Designing a minibinder against an alpha/beta hydrolase

How can a small protein grip a helical surface where oily side chains lie among charged and polar ones? It has to cover the nonpolar groups without leaving their polar neighbours cut off from both water and a bonding partner. That is the problem at this site on an alpha/beta hydrolase from Sulfolobus acidocaldarius, the target of a 64-residue minibinder.

Target sequence: MEEENIKDPILVGHSLGSLIALEYSTKNNIDKLVLIGALYKAPKPDLYEKYVRIALNFGMRGLAEYRRSINQFPRTIERDERIWRDILGVYMENNPIGYKYSVEGLLKARDYSRDLDRIDVPTLIIYGSEDEYVQNATIFSKGLKKSKLSIIEGFGHFINFEAPELLNNELHNFLYSTT

Starting binder sequence: MTPAQRMRVSTSDFQARMLRRLGYEVEQINPDPDHLAFLVSKDGGPAQRLNYEELERFFDRAIQ

This is the structural model for those sequences.
Amino acid sequence: MEEENIKDPILVGHSLGSLIALEYSTKNNIDKLVLIGALYKAPKPDLYEKYVRIALNFGMRGLAEYRRSINQFPRTIERDERIWRDILGVYMENNPIGYKYSVEGLLKARDYSRDLDRIDVPTLIIYGSEDEYVQNATIFSKGLKKSKLSIIEGFGHFINFEAPELLNNELHNFLYSTT
Amino acid sequence: MTPAQRMRVSTSDFQARMLRRLGYEVEQINPDPDHLAFLVSKDGGPAQRLNYEELERFFDRAIQ
């Protein structure tokens, strides 16, 4: 039976997951790349080390609540508790030990800003206009050879929860375009 | 309230709640965002009076 040829993957990275996607994309063949709320380098270690201590002491719910208390979540959670509940649900699917090791690995990520030219495939860059990382858009737009930038007005870092239909439209248009 | 005042209130509220989970007795004795104050004790022992910054340091030490 003849099957479809195995194709290069389409990678999607959100936030810290974008660092994994960037590492893979600079070293391997891929078809397309999508970067949502992306970072290009490791986050500040002191803050994430404190996140780990909070997770170990109070669980992932405690961590999510801490991050809410320091305004790390978008204002849309104040208008719709279902958005908060969904974000909290994702946190509670993790465990503190796994989170600790994930953070330790991510804090070792290098700065990809000078390697972006190695990514020679169509790349979609998405930010909410209120995302704390939206200023990274310039780094990606200038460094990537074949990029499209989409800034979605009125939303923050968690567009997949805040505006899933708008995100789906952007992804659909990008993934099924001829370029 | 200013954004900074709101954050001091929300973070100190979180810290107090978590310290209670760790077994500390925590009473907020001044709710003014510019003069937050707390009494913290454990097991009926002597209480410490902590301002906002002192509460944060106490919390950070308790979770190490």
């Amino acid at each position: 039976m003849e099957e479809e040829n195995i194709k290069d993957p389409i990678l999607v990275g959100h936030s810290l997951g974008s660092l994994i996607a960037l590492e893979y994309s600079t070293k391997n063949n891929i078809d397309k790349l999508v970067l949502i709320g992306a970072l290009y380098k490791a986050p500040k270690p002191d803050l994430y080390e404190k996140y780990v201590r909070i997770a170990l002491n109070f669980g992932m719910r405690g961590l999510a609540e801490y991050r809410r208390s320091i305004n790390q979540f978008p204002r849309t959670i104040e208008r719709d508790e279902r958005i908060w509940r969904d974000i909290l649900g994702v946190y509670m699917e993790n465990n503190p030990i796994g989170y600790k090791y994930s953070v330790e690995g991510l804090l070792k990520a290098r700065d990809y800003s000078r390697d972006l030219d190695r990514i020679d495939v169509p790349t979609l860059i998405i930010y909410g206009s209120e995302d704390e990382y939206v200023q990274n858009a310039t780094i990606f737009s200038k460094g990537l050879k074949k990029s499209k930038l989409s800034i979605i007005e009125g939303f923050g870092h968690f567009i997949n929860f805040e505006a899933p239909e708008l995100l789906n439209n952007e992804l659909h248009n990008f993934l099924y375009s001829t370029t | 309230m200013t954004p900074a005042q709101r954050m001091r209130v929300s973070t100190s509220d979180f810290q107090a709640r978590m310290l209670r989970r760790l077994g500390y007795e925590v009473e907020q004795i001044n709710p003014d965002p510019d003069h937050l104050a707390f009494l913290v004790s454990k097991d009926g022992g002597p209480a410490q009076r902590l301002n906002y910054e002192e509460l944060e340091r106490f919390f950070d030490r308790a979770i190490q």

In the binder's first helix, Met7 rests against target Ile70, Ser10 hydrogen-bonds to the backbone of target Ser69, and Phe14 lies across target Gly62, Glu65, Tyr66 and Ser69. Binder Arg17 forms a salt bridge with target Glu65, while binder Met18 and Leu22 meet target Phe58. In the binder's second helix, Glu56 and Asp60 pair with target Lys50, Phe59 covers target Ile54 and Phe58, and Ile63 sits against target Arg53, Asn57 and Phe58.

All structures and binding changes described here come from computation, and none has been measured. Each step mutates the binder and is compared with the running best, which is initially the starting design.

Step 1. What does Pro31Ala, in a binder loop, do to binding? Prediction: binding is expected to stay about the same. Neither proline nor alanine keeps a steady contact with the target. Alanine allows the backbone more freedom, but that appears to matter little here. The starting design remains the running best.

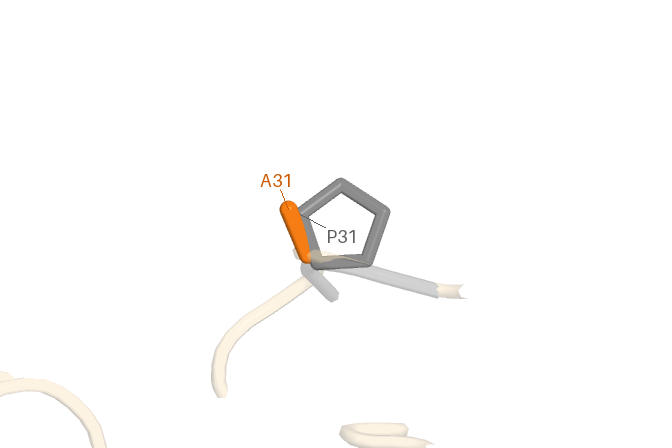
Pro31Ala, with no target residue near enough to draw; close-ups show the old side chain in gray, the new in orange and target residues in blue. Throughout, dashed lines are the polar contacts of just the one model drawn; the discussion ignores those that don't recur across predictions.

Step 2. How does the binder fare with Ser10Asp and Thr11Ile together in the first helix? Prediction: predicted binding is essentially unchanged. Binder Asp10 still touches target Ser69 but lacks serine's hydrogen bond to its backbone. Binder Ile11 settles against target Ser69 and Ile70, which threonine only grazes. A lost bond and added packing may offset each other, although the pair cannot establish this. Neither mutation is kept.

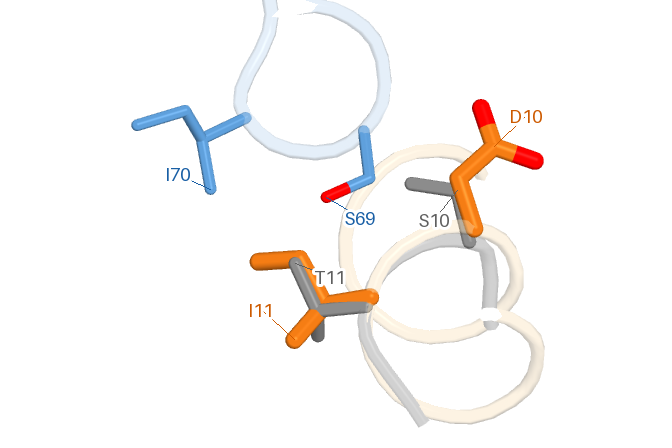
Ser10Asp and Thr11Ile beside target Ser69 and Ile70.

Step 3. What follows from Ser10Lys alone? Prediction: the variant is expected to be a weaker binder. Lysine stays against target Ser69 and reaches further, forming a hydrogen bond with target Asn71 and a salt bridge with target Glu78, but the bond to the Ser69 backbone is gone. Polar contacts made by a long, flexible side chain may be too little compensation in this setting. The binder retains Ser10.

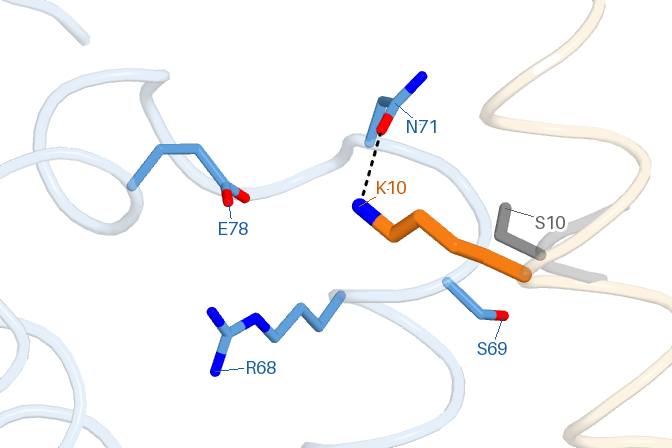
Ser10Lys with target Arg68, Ser69, Asn71 and Glu78.

Step 4. What if Met7His in the first helix accompanies Ile63Thr in the second? Prediction: predicted binding is greatly reduced. Binder His7 touches target Ile70, as methionine does. Binder Thr63 preserves the backbone hydrogen bond to target Asn57 and the contact with target Phe58, but gives up packing against target Arg53 and Asn57. Binder Phe14 also loses target Gly62. The smaller, more polar threonine is a plausible cause, but its effect cannot be separated from that of histidine. Both are discarded.

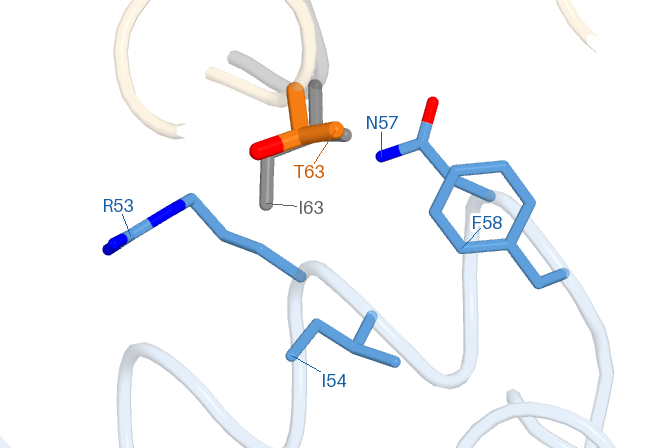
Ile63Thr with target Arg53, Ile54, Asn57 and Phe58.

Step 5. How does Ile63Gln perform by itself? Prediction: a much weaker binder is expected. Glutamine keeps the backbone bond to target Asn57 and lies against target Asn57 and Phe58, but no longer against target Arg53. A flexible chain ending in a polar amide is probably a poor substitute for a branched hydrocarbon beside an aromatic ring and the nonpolar stem of an arginine. The running best is unchanged.

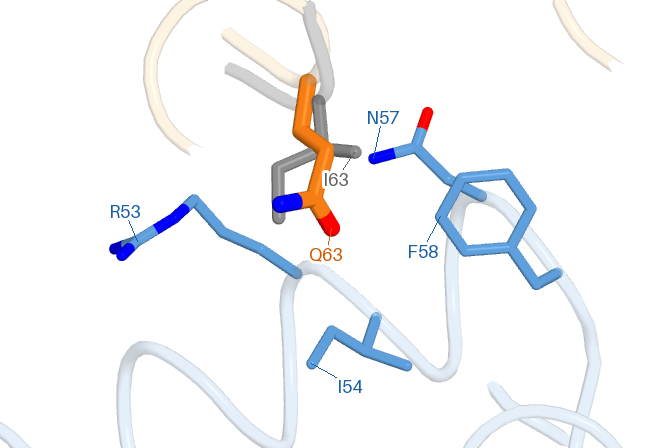
Ile63Gln among target Arg53, Ile54, Asn57 and Phe58.

Step 6. What happens with Ile63Val, which shortens the side chain by one carbon? Prediction: predicted binding is reduced. Valine maintains the backbone bond and the contacts with target Asn57 and Phe58, yet it too loses target Arg53. Since valine is also nonpolar and branched, the result suggests that reach matters here as well as hydrophobicity. Binder Ile63 stays.

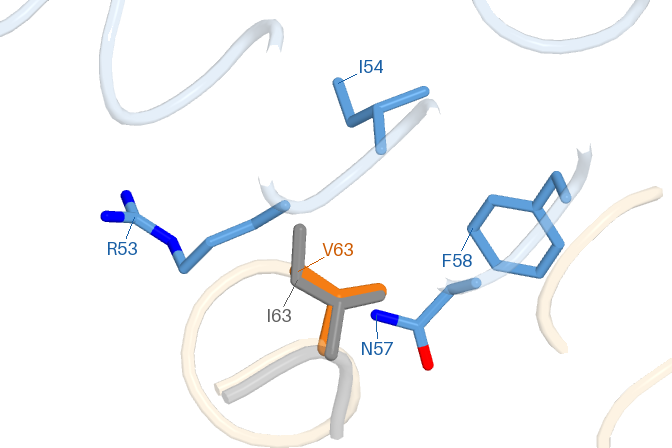
Ile63Val next to target Arg53, Ile54, Asn57 and Phe58.

Step 7. What comes of combining Ser10Lys with Phe58His, in the binder's second helix? Prediction: this pair is expected to bind more weakly. Binder Lys10 again exchanges the bond to the target Ser69 backbone for one to target Asn71. The binder's own residue 58 has no lasting target contact as either phenylalanine or histidine. The outcome resembles that of Ser10Lys alone, so no separate effect of histidine is evident. Neither mutation is carried forward.

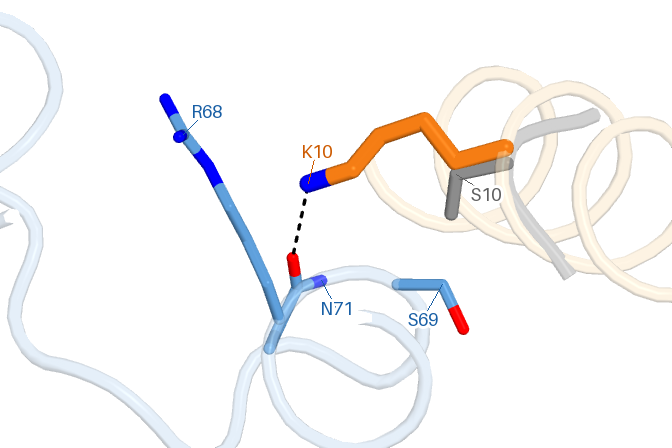
Ser10Lys near target Arg68, Ser69 and Asn71.

Step 8. How do Arg21Met in the first helix and Gln64Asn at the binder's C-terminus affect binding? Prediction: the modelled binding is weaker. Binder Arg21 brushes target Phe58, whereas methionine finds no steady partner. Binder residue 64 only skims target Arg53 in either form, but its neighbour Ile63 loses its packing against that arginine. This indirect loss may contribute, though it cannot be assigned to either mutation. Both are dropped.

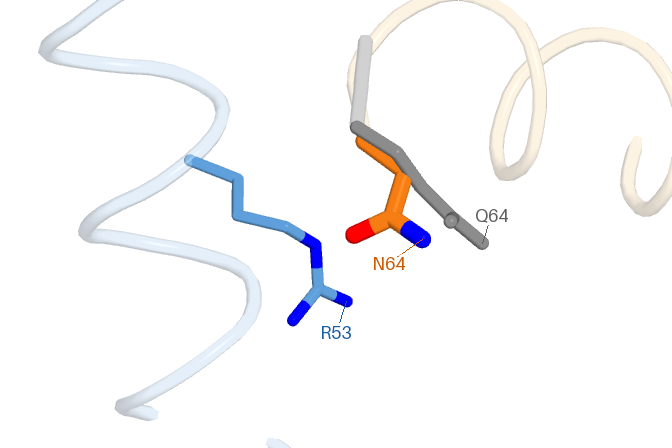
Gln64Asn beside target Arg53.

Step 9. What is the effect of Phe14Tyr, which adds a hydroxyl to a ring in the first helix? Prediction: predicted binding is improved. Tyrosine retains the ring's contacts with target Gly62, Glu65, Tyr66 and Ser69 and adds a hydrogen bond to the Gly62 backbone. Glycine has no side chain to shield its backbone, so the likely benefit is an accessible polar partner gained without sacrificing packing. This variant becomes the running best.

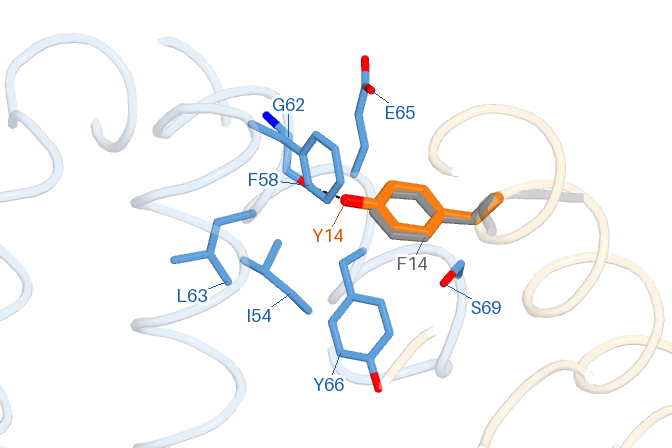
Phe14Tyr with target residues including Gly62, Glu65, Tyr66 and Ser69.

Step 10. With binder Tyr14 in place, what does Ile63Tyr do? Prediction: the variant is expected to be a far weaker binder. Isoleucine fits against target Arg53, Asn57 and Phe58, but the tyrosine variant cannot be placed reliably on the target, so its contacts are unknown. The ring may simply be too bulky for this spot. The mutation is not kept.

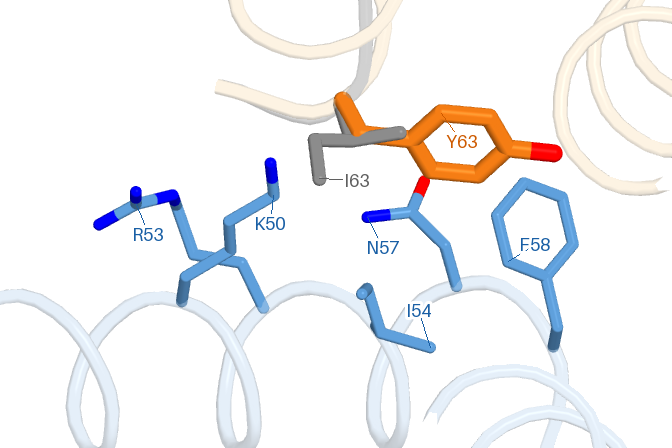
Ile63Tyr laid onto the earlier design's pose, with target Lys50, Arg53, Ile54, Asn57 and Phe58.

Step 11. How does Ile63Val behave in the design that carries Tyr14? Prediction: predicted binding is sharply reduced. As in step 6, valine holds on to target Asn57 and Phe58, including the backbone bond to Asn57, while losing target Arg53. The same pattern in a second background supports the inference that isoleucine's extra carbon makes useful contact. Isoleucine is retained.

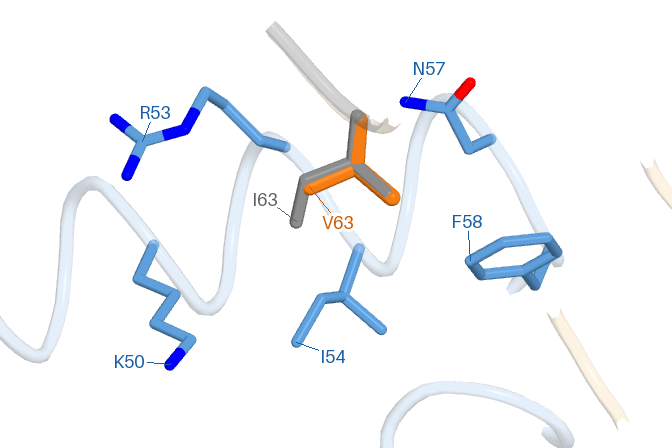
Ile63Val with target Lys50, Arg53, Ile54, Asn57 and Phe58.

Step 12. What about Met18Tyr, one helical turn from binder Tyr14? Prediction: a large loss of binding is predicted. Methionine meets target Phe58, whereas tyrosine also reaches target Gly62 and Tyr66 and bonds to the Gly62 backbone. Binder Arg21 gains contact with target Phe58, and binder Phe59 with target Lys50 and Tyr66. However, binder Tyr14 loses both its Gly62 bond and its Tyr66 contact, and binder Ser10 loses packing against target Ser69. The two binder tyrosines seem to compete for one site, and the added contacts apparently cannot repay the disruption. Binder Met18 stays.

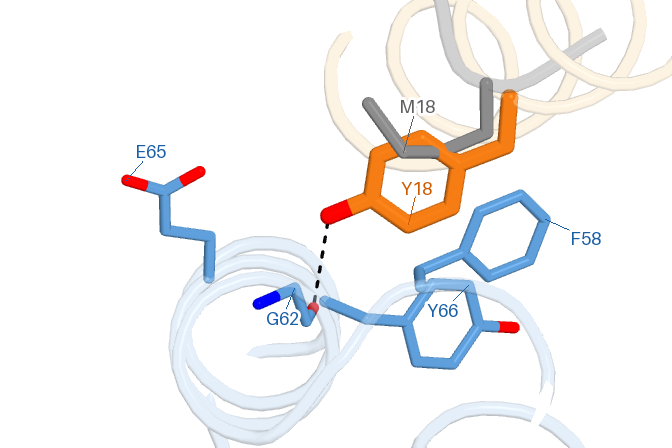
Met18Tyr with target Phe58, Gly62, Glu65 and Tyr66.

Step 13. What results from Pro3Gln in the first helix plus Phe59Gly in the second? Prediction: the design is expected to bind much more weakly. Beforehand, binder Pro3 only grazes target Asn71, while binder Phe59 covers target Ile54 and Phe58. Afterwards, no trustworthy arrangement of the complex emerges. Glycine removes the ring and tends to destabilize helices, which makes it the likelier cause, but neither mutation is tested alone. Both are rejected.

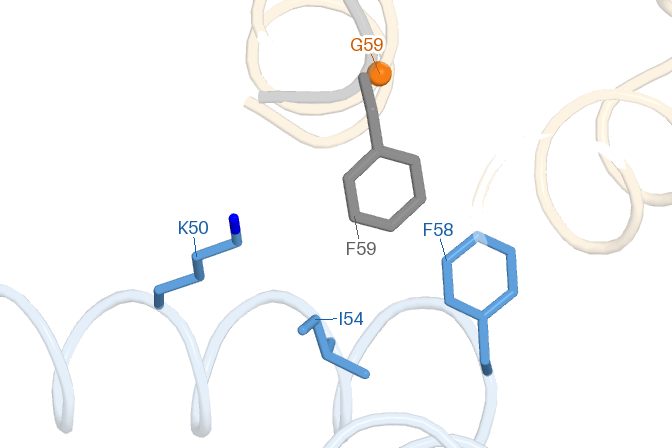
Phe59Gly opposite target Lys50, Ile54 and Phe58.

Step 14. How does the charge reversal Glu56Lys, in the second helix, play out? Prediction: predicted binding is reduced. The salt bridge to target Lys50 disappears, and the new lysine finds no stable contact. Binder Phe59 also loses target Ile54, and binder Ile63 loses target Arg53. Replacing attraction with like charges may loosen this whole stretch of helix. The binder keeps Glu56.

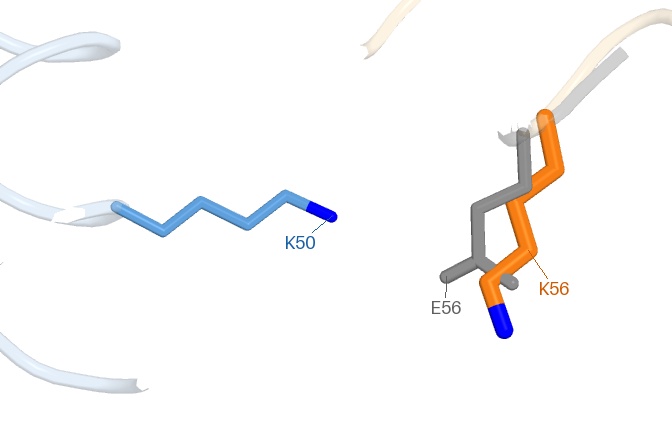
Glu56Lys near target Lys50.

Step 15. What does Arg6Phe do in the first helix? Prediction: this is expected to be a much weaker binder. Binder Arg6 lies near the like charge of target Arg75, while phenylalanine makes no steady target contact. Binder Met7 loses a contact with target Asn71 that is present in the running best. Removing a repulsion might seem helpful, and these contacts do not explain so large a predicted loss. The mutation is discarded.

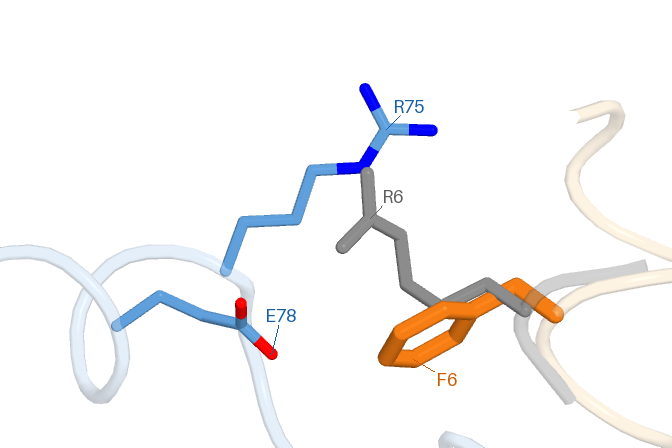
Arg6Phe with target Arg75 and Glu78.

Step 16. What happens when Ser10Lys is paired with Thr11Val? Prediction: the variant is expected to be a stronger binder. In the running best, binder Ser10 and Thr11 both hydrogen-bond to the target Ser69 backbone. Those bonds go, but lysine lies along Ser69 and bonds to target Asn71, while valine nestles against target Ser69 and Ile70. Binder Met7 loses target Asn71, and binder Tyr14 loses target Ser69. Valine's nonpolar packing may complement lysine's reach. Still, Thr11Val is never tested alone, and the earlier lysine variants lack Tyr14, so the credit belongs to the pair. Both mutations enter the running best.

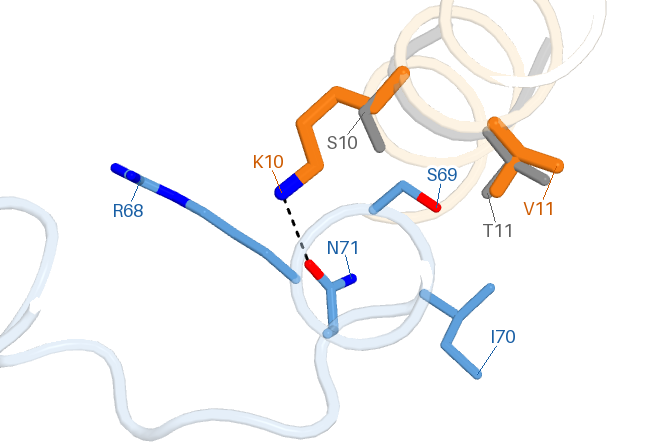
Ser10Lys and Thr11Val with target Arg68, Ser69, Ile70 and Asn71.

Step 17. How does this design respond to Lys10His together with Glu56Arg? Prediction: predicted binding is greatly reduced. Histidine stays against target Ser69 but lacks the hydrogen bond to target Asn71. Binder Glu56 by now only brushes target Lys50, and arginine makes no steady contact. The lost bond and a positive charge near Lys50 could both contribute, in unknown shares. Neither mutation is kept.

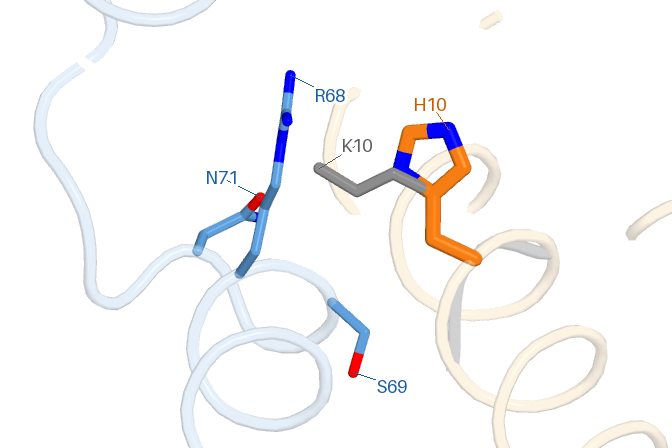
Lys10His with target Arg68, Ser69 and Asn71.

The best design overall comes from step 16 and carries Ser10Lys, Thr11Val and Phe14Tyr. It is expected to be a stronger binder than the starting design, and its interface is modelled with confidence.

Final binder sequence: MTPAQRMRVKVSDYQARMLRRLGYEVEQINPDPDHLAFLVSKDGGPAQRLNYEELERFFDRAIQ

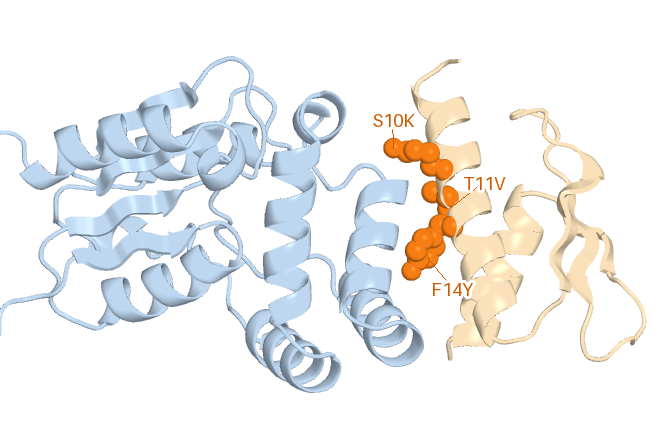
The final complex, with the target in pale blue, the binder in pale orange and the Ser10Lys, Thr11Val and Phe14Tyr side chains as orange spheres.

What, then, does this target want from a binder? The predictions favor a nonpolar cluster around target Phe58, supplied by binder Met18, Leu22, Phe59 and Ile63. Binder position 63 appears especially particular: isoleucine reaches target Arg53, and the shorter, polar and aromatic replacements tried all come with weaker predicted binding.

Along the binder's first helix, the predictions favor tyrosine at position 14, where it combines ring packing with a hydrogen bond to the target Gly62 backbone. In that background they favor binder Lys10 and Val11 together, the first reaching target Asn71 and the second joining binder Met7 against target Ile70. Near target Lys50 they favor acidic side chains at binder positions 56 and 60, with Asp60 providing the salt bridge in the final design.

The predictions argue against a second tyrosine at binder position 18, a positive charge at 56 and phenylalanine at 6, and less directly against stripping the ring from position 59. New contacts are best weighed against those they displace, since a variant can touch more of this target and still be predicted to bind less well.